How can a small helical protein hold on to a surface that is partly oily and partly polar? The site studied here, on the heme ABC exporter ATP-binding protein CcmA from Betaproteobacteria, mixes leucine, methionine and phenylalanine with arginines, amides and backbone groups. A binder must cover the former without leaving the latter short of partners.

The target sequence is: MFSVTGLVGERNGLRLWGPLEFAVGAGEAVHLRGPNGCGKTTLLRTLAGLRPPLAGRVERGGRACSFLGHQDGLAENLPARTNLEMFAQLHGGGAGAVRRVPALMAELGVPERAVRHLSAGQRRKLALARLRLTAHPLLLLDEPFDALDAQGCAWLTALAHAHLRGGGAIVLTSHQALPAEFPACRVLDLKGGAKGGAAGGTKGGAVLGEVS

The starting binder is: MEEKKEKIKEIAEEIAEEYKGSGIDPVYLFYLIVEKLKEKGIEIKDEKEELEVYQEIAKLLKENLKIL

Co-folded model of the target and the binder:
Amino acid sequence: MFSVTGLVGERNGLRLWGPLEFAVGAGEAVHLRGPNGCGKTTLLRTLAGLRPPLAGRVERGGRACSFLGHQDGLAENLPARTNLEMFAQLHGGGAGAVRRVPALMAELGVPERAVRHLSAGQRRKLALARLRLTAHPLLLLDEPFDALDAQGCAWLTALAHAHLRGGGAIVLTSHQALPAEFPACRVLDLKGGAKGGAAGGTKGGAVLGEVS
Amino acid sequence: MEEKKEKIKEIAEEIAEEYKGSGIDPVYLFYLIVEKLKEKGIEIKDEKEELEVYQEIAKLLKENLKIL
């Protein structure tokens, strides 16, 4: 799906992590772990092409990605349905994508109201619903379970299974334990091995491991 | 609203050029444009204006995405 070669990240001129060497294949999910502030969001943004690395390369073979950050990108004064219709048109899916919106709205169970009147969990579910309106093979999800109730977590878990079965890939962060039914993930631990090394401490590192 | 459309155009063109060839999710570019409007002190008064602003941003991104 994509590969990372010698990738080094920085923030304000300071090295956050790297050099990293890893690849993510079709049908794989990666659970990106590390302490708060170690640069997990920066790595996701670098993989998404939103932030240049200090060194190294991300190679996606021309594949598009969907990035979900903490901001939901919703129009607060517009109805939930209108938000999804605009996302469908923006992703270039045309009338076919727009025609899927009514069924998606029914699946979400989100009220037909302006977004400003929705709960945080309803907003999060609506923002995640745009992932169903695209065919992007790579999903980069920063804390996607935040604010979701049990139904929302099950819904996202089902989306993840379907995405991986379709040959897509997922990289996600989560401070909370993943749902028991969530697909098996590889673990990428940004800072897990750093404390065993030299006193210099300013370099980030990653320890790749298999998790299932 | 016409003044806002002109500022939206400037911001959208600037951001589309910055991320040209990136393969980035256009919804994220949409978000960046909205944030830049806020930084420049451009306020959205109501539902009607928000729809017009969002439609203009989407139009401009579609025009520029063919270049991306």

The binder meets the target mainly through its second and third helices and the loop leading into the second. Each variant is made from the best design so far, the incumbent, and compared with it. All structures and binding outcomes are computed, and none has been checked by experiment.

## Variant 1: charges on two helices

What does Val27→Thr/Tyr28→Glu/Glu50→Arg do to the starting binder? It is predicted to bind worse, and no reliable placement emerges. Originally, binder Val27 nestles against target Phe87, His91 and Arg130, binder Tyr28 covers target Leu50 and Phe67, and binder Glu50 hydrogen-bonds to target Asn77 and nearby backbone. The changes plausibly sacrifice both nonpolar cover and a hydrogen-bond acceptor.

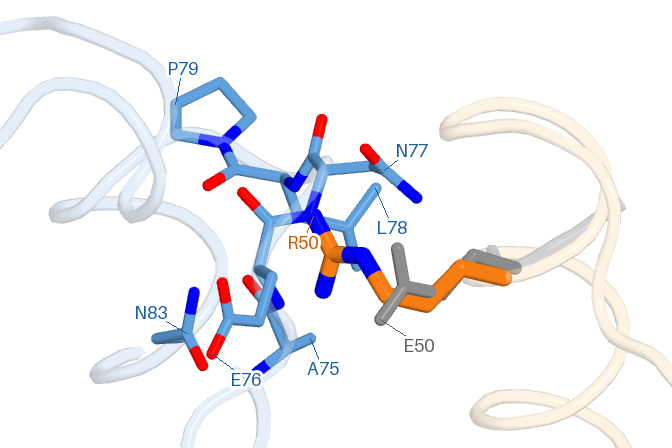
Glu50→Arg is overlaid on the earlier pose near target Ala75, Asn77 and Leu78, with the old side chain gray, the new one orange and target residues blue. Only one of the repeated predictions is pictured each time, with dashes for its possible hydrogen bonds; the description keeps to bonds found in a majority of the models.

## Variant 2: the first and third helices

What if the combination is Tyr19→Glu/Glu50→Arg? Predicted affinity decreases, again without a dependable model of the complex. Binder Tyr19 had rested on target Leu50. Suspicion falls on the repeated charge reversal, since arginine cannot accept hydrogen bonds as glutamate does, but it has not been tested alone.

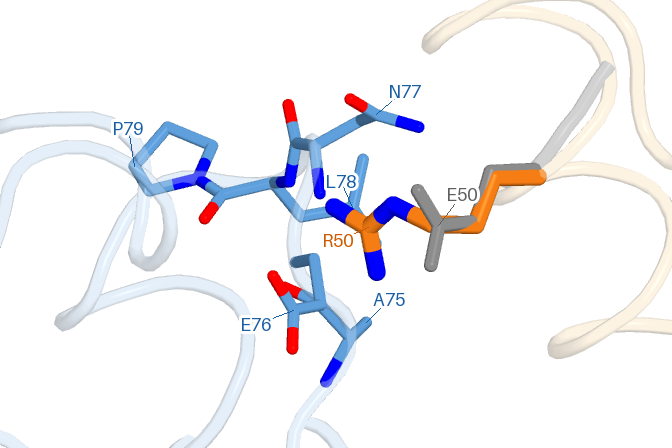
Glu50→Arg is overlaid on the earlier pose beside target Glu76, Asn77 and Leu78.

## Variant 3: two flexible side chains

How does Leu32→Met/Tyr54→Arg fare? This is a better predicted binder and becomes the incumbent. Binder Arg54 lies against target Ala75 and Met86, as the tyrosine did. Its hydrocarbon stem may supply the packing while its charged tip stays solvated. Binder Met32 gains a faint contact with target Leu50, while binder Glu50 loses its bond to the backbone of target Glu76. Either change could account for the gain.

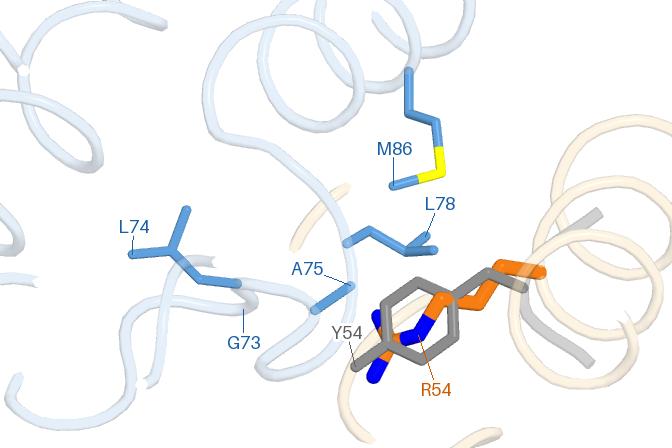
Tyr54→Arg is shown with target Ala75, Leu78 and Met86.

## Variant 4: the loop and third helix

What follows from Gly23→Lys/Asp25→Gln/Leu61→Phe? Predicted affinity falls sharply, and the binder cannot be placed with confidence. In the incumbent, binder Gly23 pairs backbone to backbone with target Cys65. Binder Asp25 forms a salt bridge with target Arg130 and hydrogen-bonds to target His91 and the Phe67 backbone, whereas binder Leu61 has no steady contact. Losing glycine's flexibility or the acid's charge could unsettle the loop.

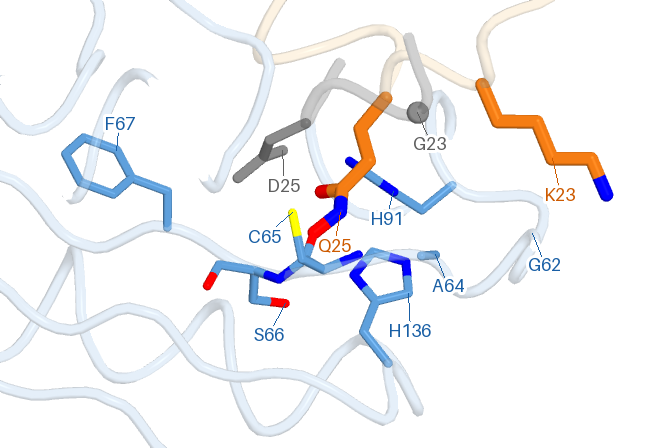
Asp25→Gln and Gly23→Lys are shown near target Cys65, Phe67 and His91.

## Variant 5: a proline and added bulk

Where does Gly21→Pro/Val27→His/Ala58→Ile lead? Predicted affinity increases, and all three changes are carried forward. Binder Ala58 only grazed target Leu90, but isoleucine reaches target Met86, Gln89 and Leu90, plausibly filling spare room. Binder His27 keeps target Phe87 and Arg130 as neighbours, while binder Pro21 makes no lasting contact. Elsewhere, binder Glu47 gains a salt bridge to target Arg116 and binder Gln55 a hydrogen bond to target Gln89, though binder Glu50 lets go of target Asn77.

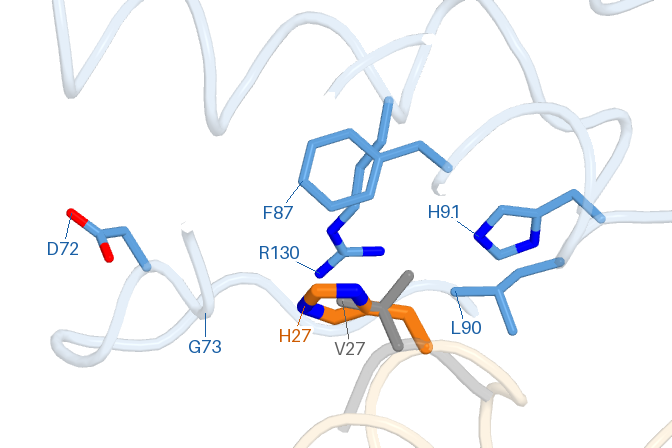
Val27→His is shown among target Phe87, Leu90, His91 and Arg130.

## Variant 6: three amides

How does the binder respond to Gly23→Gln/Glu50→Gln/Gln55→Asn? It is a much poorer predicted binder, with no trustworthy pose. The backbone of binder Gly23 had bonded to target Arg60, and binder Glu50 had leaned on target Leu78. The shorter asparagine at binder position 55 may also fail to reach target Gln89.

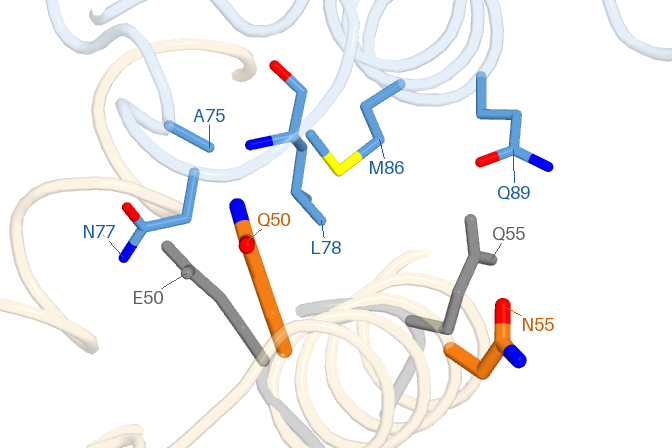
Glu50→Gln and Gln55→Asn are overlaid on the earlier pose near target Leu78, Met86 and Gln89.

## Variant 7: aromatics and polar residues

What comes of Tyr19→Phe/Arg54→Gln/Leu61→Tyr/Lys62→Arg? It is predicted to bind far worse, although the altered residues keep their partners. Binder Gln54 even adds target Leu78, binder Tyr61 sits more firmly on target Leu90, and binder Arg62 still bonds to the backbone of target Gln89. The cost may lie in the binder's loop, which loses its hydrogen bonds to target Arg60 and its contact with target Leu50.

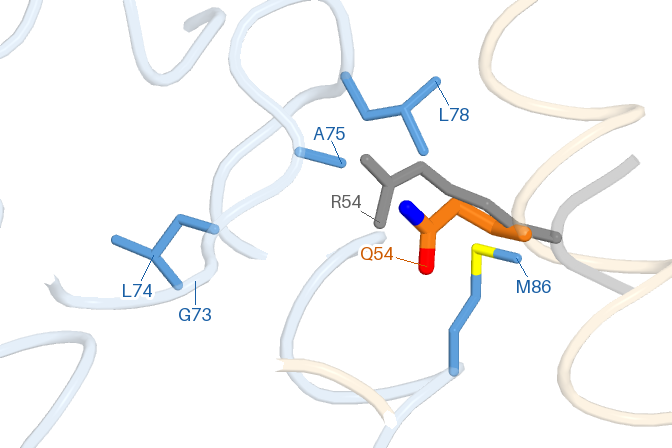
Arg54→Gln is shown with target Ala75, Leu78 and Met86.

## Variant 8: shorter side chains

What happens with Glu50→Asp/Arg54→Ile/Lys62→Ala, all on the third helix? Predicted affinity drops steeply. Binder Asp50 no longer reaches target Leu78, binder Ile54 keeps target Met86 but loses Ala75, and binder Ala62 cannot make lysine's bond to the target Gln89 backbone. The pose shifts and the loop leaves target Arg60, suggesting that this helix needs reach to stay seated.

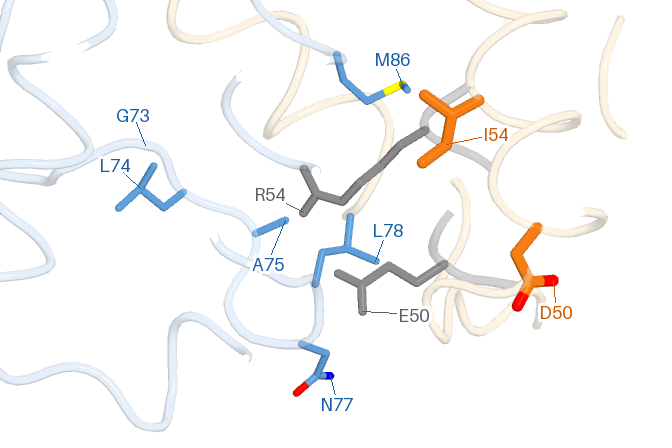
Arg54→Ile and Glu50→Asp are shown near target Ala75, Leu78 and Met86.

## Variant 9: neutral replacements

What is the effect of Glu50→Gln/Gln55→Leu/Lys62→Gly? The variant is predicted to bind much worse, and its placement is uncertain. Neither leucine nor glycine can reproduce the side-chain hydrogen bonds that binder Gln55 and Lys62 made to target Gln89. Glycine may also loosen the helix, and binder position 50 again loses its charge.

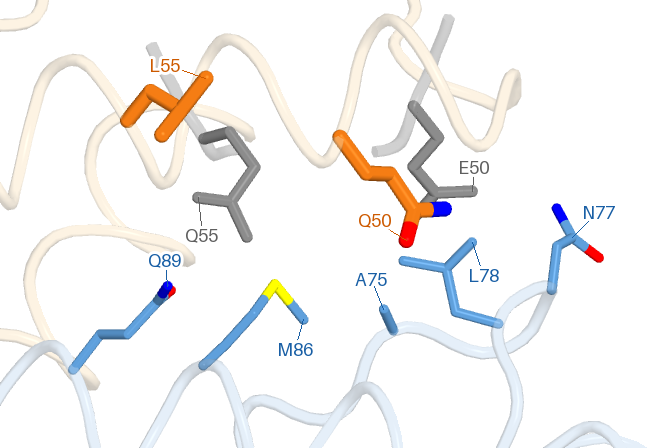
Glu50→Gln and Gln55→Leu are overlaid on the earlier pose beside target Leu78 and Gln89.

## Variant 10: scattered positions

How does Pro26→Ile/Glu47→Arg/Lys62→Arg/Leu68→Val compare? It is a far poorer predicted binder, with no convincing complex. Arginine at binder position 47 would put a like charge where glutamate paired with target Arg116. Binder Pro26 and Leu68 both bordered target Leu90, so disturbed packing is another possible cause.

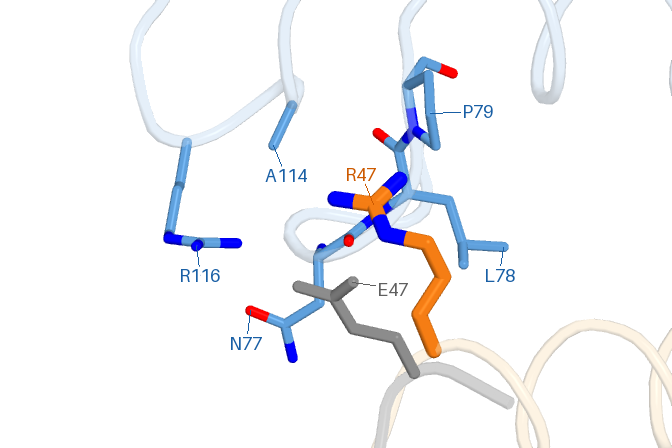
Glu47→Arg is overlaid on the earlier pose near target Asn77 and Arg116.

## Variant 11: the second helix's first turn

What about Pro26→Leu/His27→Tyr/Glu50→Lys? Predicted affinity decreases greatly, and no pose is well supported. Tyrosine may be too large for the space binder His27 occupies by target Phe87 and Arg130. Binder Pro26 only skims the target, but proline suits the start of a helix and may help shape it. Another charge reversal at binder position 50 clouds the attribution.

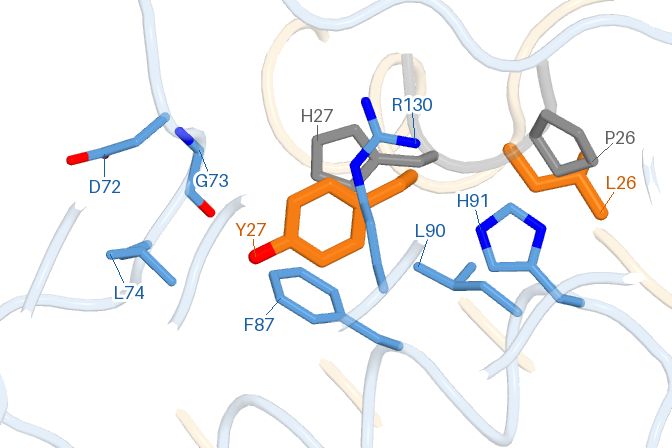
His27→Tyr and Pro26→Leu are overlaid on the earlier pose near target Phe87, His91 and Arg130.

## Variant 12: moving the charges

What does Ser22→Asp/Glu47→Pro/Arg54→Gln bring? This design is predicted to bind far worse. Binder Pro47 cannot keep the salt bridge to target Arg116, binder Asp22 loses serine's contact with target Gly49, and binder Gln55 and Ile58 both leave target Gln89. Binder Gln54 still touches target Ala75 and Met86, so its contacts do not explain the decline.

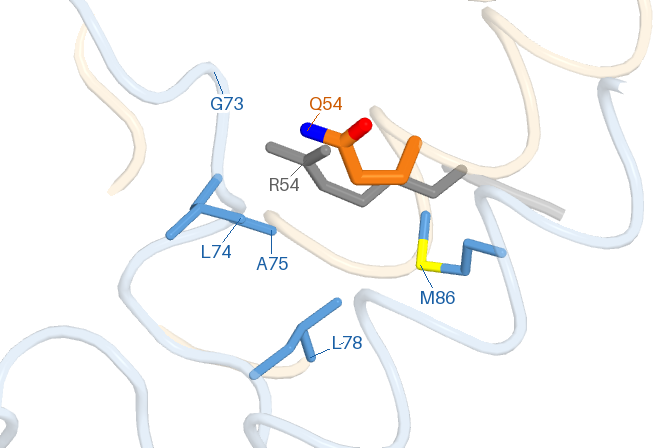
Arg54→Gln is shown beside target Gly73, Ala75 and Met86.

## Variant 13: a longer acid and a leucine

How does Asp25→Glu/Gln55→Leu turn out? Predicted affinity is much lower. Binder Glu25 touches target Ala64 and gives up aspartate's links to target Arg130 and the Phe67 backbone, while binder Leu55 loses target Gln89. New hydrogen bonds form elsewhere, but apparently do not compensate.

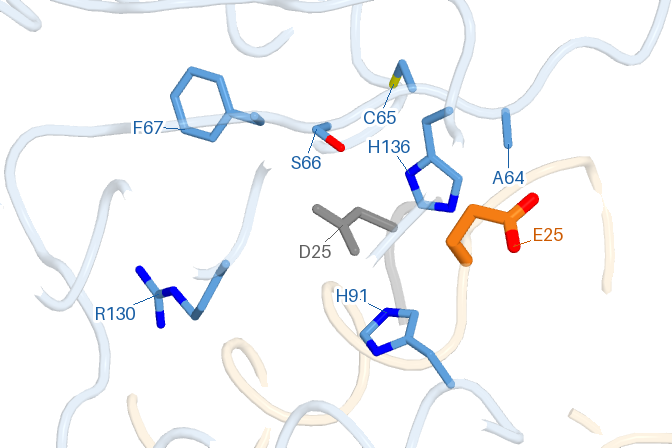
Asp25→Glu is shown with target Ala64, Phe67 and Arg130.

## Variant 14: neighbours in the loop

What results from the chemically modest Ile24→Val/Asp25→Glu? The variant is a much poorer predicted binder. Binder Val24 keeps target Leu50 and adds Gly49, but binder Glu25 turns to target His136, abandoning Arg130. Binder Glu47 and Gln55 also lose their bonds to target Arg116 and Gln89. In this pose, glutamate seems unable to stand in for aspartate.

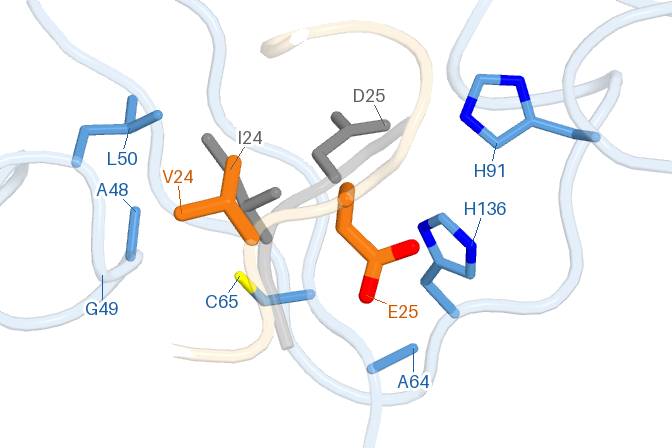
Asp25→Glu and Ile24→Val are shown near target Gly49, Leu50 and His136.

## Variant 15: two aspartates

How does Ser22→Asp/Glu47→Asp perform? It is predicted to bind worse. Binder Asp47 still touches target Asn77 but loses the salt bridge to Arg116, presumably for lack of length. Binder Asp22 keeps its backbone bond to target Arg60, but binder Gly23 loses its own, so the loop may share the cost.

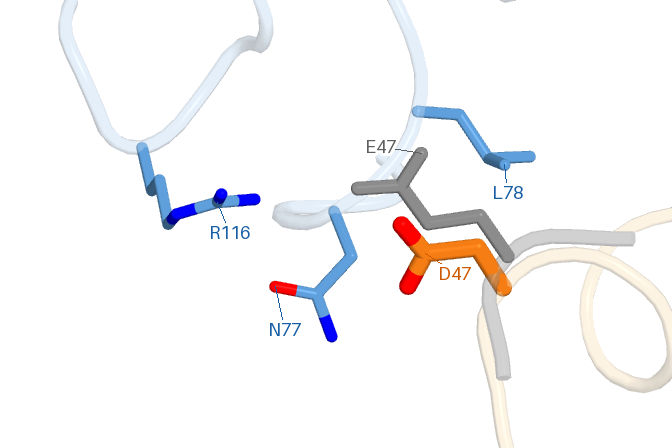
Glu47→Asp is shown with target Asn77, Leu78 and Arg116.

## Variant 16: across all three helices

What becomes of the binder with Tyr19→His/Tyr28→Lys/Ile58→Val/Lys62→Ile? Predicted affinity falls a long way, leaving the binding mode unresolved. Lysine removes the ring that binder Tyr28 laid on target Leu50 and Phe67. Valine offers less bulk against target Met86 and Leu90, and isoleucine cannot replace the bond from binder Lys62 to the target Gln89 backbone. Any of these could contribute.

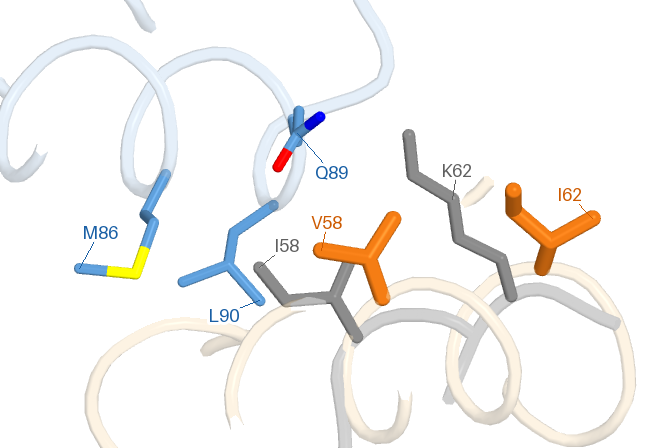
Ile58→Val and Lys62→Ile are overlaid on the earlier pose beside target Met86, Gln89 and Leu90.

## Variant 17: in and around the loop

What does Tyr19→Lys/Ser22→Arg/Asp25→Glu/Phe30→Met do? It is a better predicted binder and replaces the incumbent. The pose shifts. Binder Arg22 lies along target Arg51 and Pro52 despite the nearby like charge, binder Gly23 trades target Arg60 for a backbone bond with Leu50, and binder Lys19 has no steady contact. Binder Glu25 gives up target Arg130 and now rests on Leu50 and Phe67. Binder Met30 spans target Met86 and Leu90, and binder His27 bonds to target His91. Since Asp25→Glu accompanied large losses earlier, its value probably depends on these companion changes.

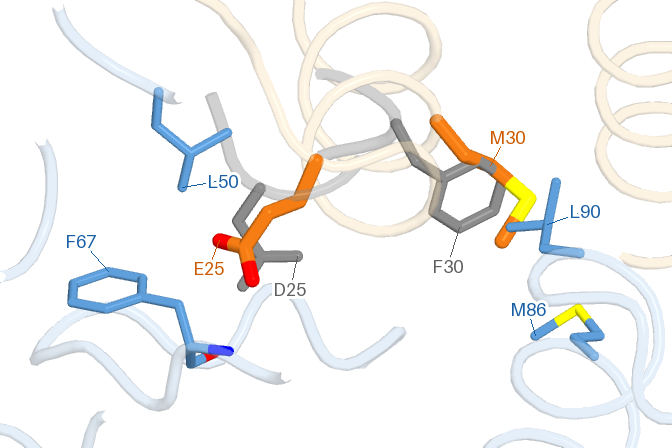
Asp25→Glu and Phe30→Met are shown with target Leu50, Phe67, Met86 and Leu90, with the old binder overlaid on the new pose.

## What the target asks for

Variant 17, which retains the changes from variants 3 and 5, is the best overall. It has a confidently modelled interface and is predicted to bind far better than the start.

Its sequence is: MEEKKEKIKEIAEEIAEEKKPRGIEPHYLMYMIVEKLKEKGIEIKDEKEELEVRQEIIKLLKENLKIL

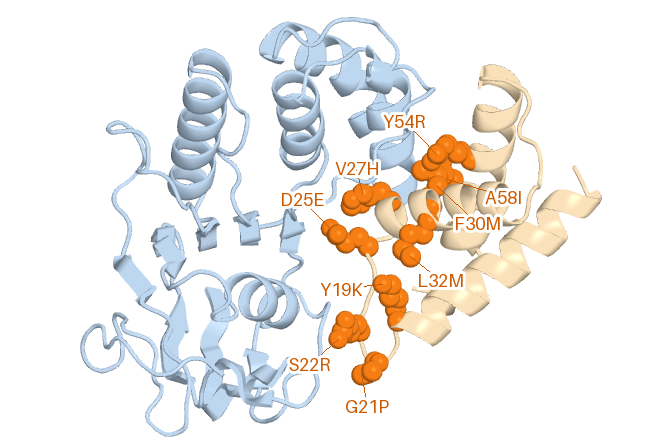
The final complex shows the target in pale blue and the binder in pale orange, with side chains that differ from the start as orange spheres.

No change was tested alone, so these lessons are inferences. The predictions favor nonpolar cover for target Met86 and Leu90, supplied by binder Pro26, Met30, Ile58 and Leu61. Beside it, they favor histidine at binder position 27 against target Phe87 and His91, and tyrosine at 28, which ends up bonded to target Gln71.

Along the binder's third helix, the predictions favor long polar side chains: Glu47 and Glu50 by target Leu78, Arg54 across target Ala75 and Met86, and Gln55 and Lys62 hydrogen-bonding to target Gln89. Every variant that shortens, neutralizes or reverses the charge of these residues is a poorer predicted binder.

In the binder's loop, they favor keeping Gly23 and avoiding aspartate at 22. Position 25 depends on the pose: aspartate suits an arrangement that reaches target Arg130, while glutamate is favored only in the shifted one, where binder Pro21 and Arg22 meet target Pro52.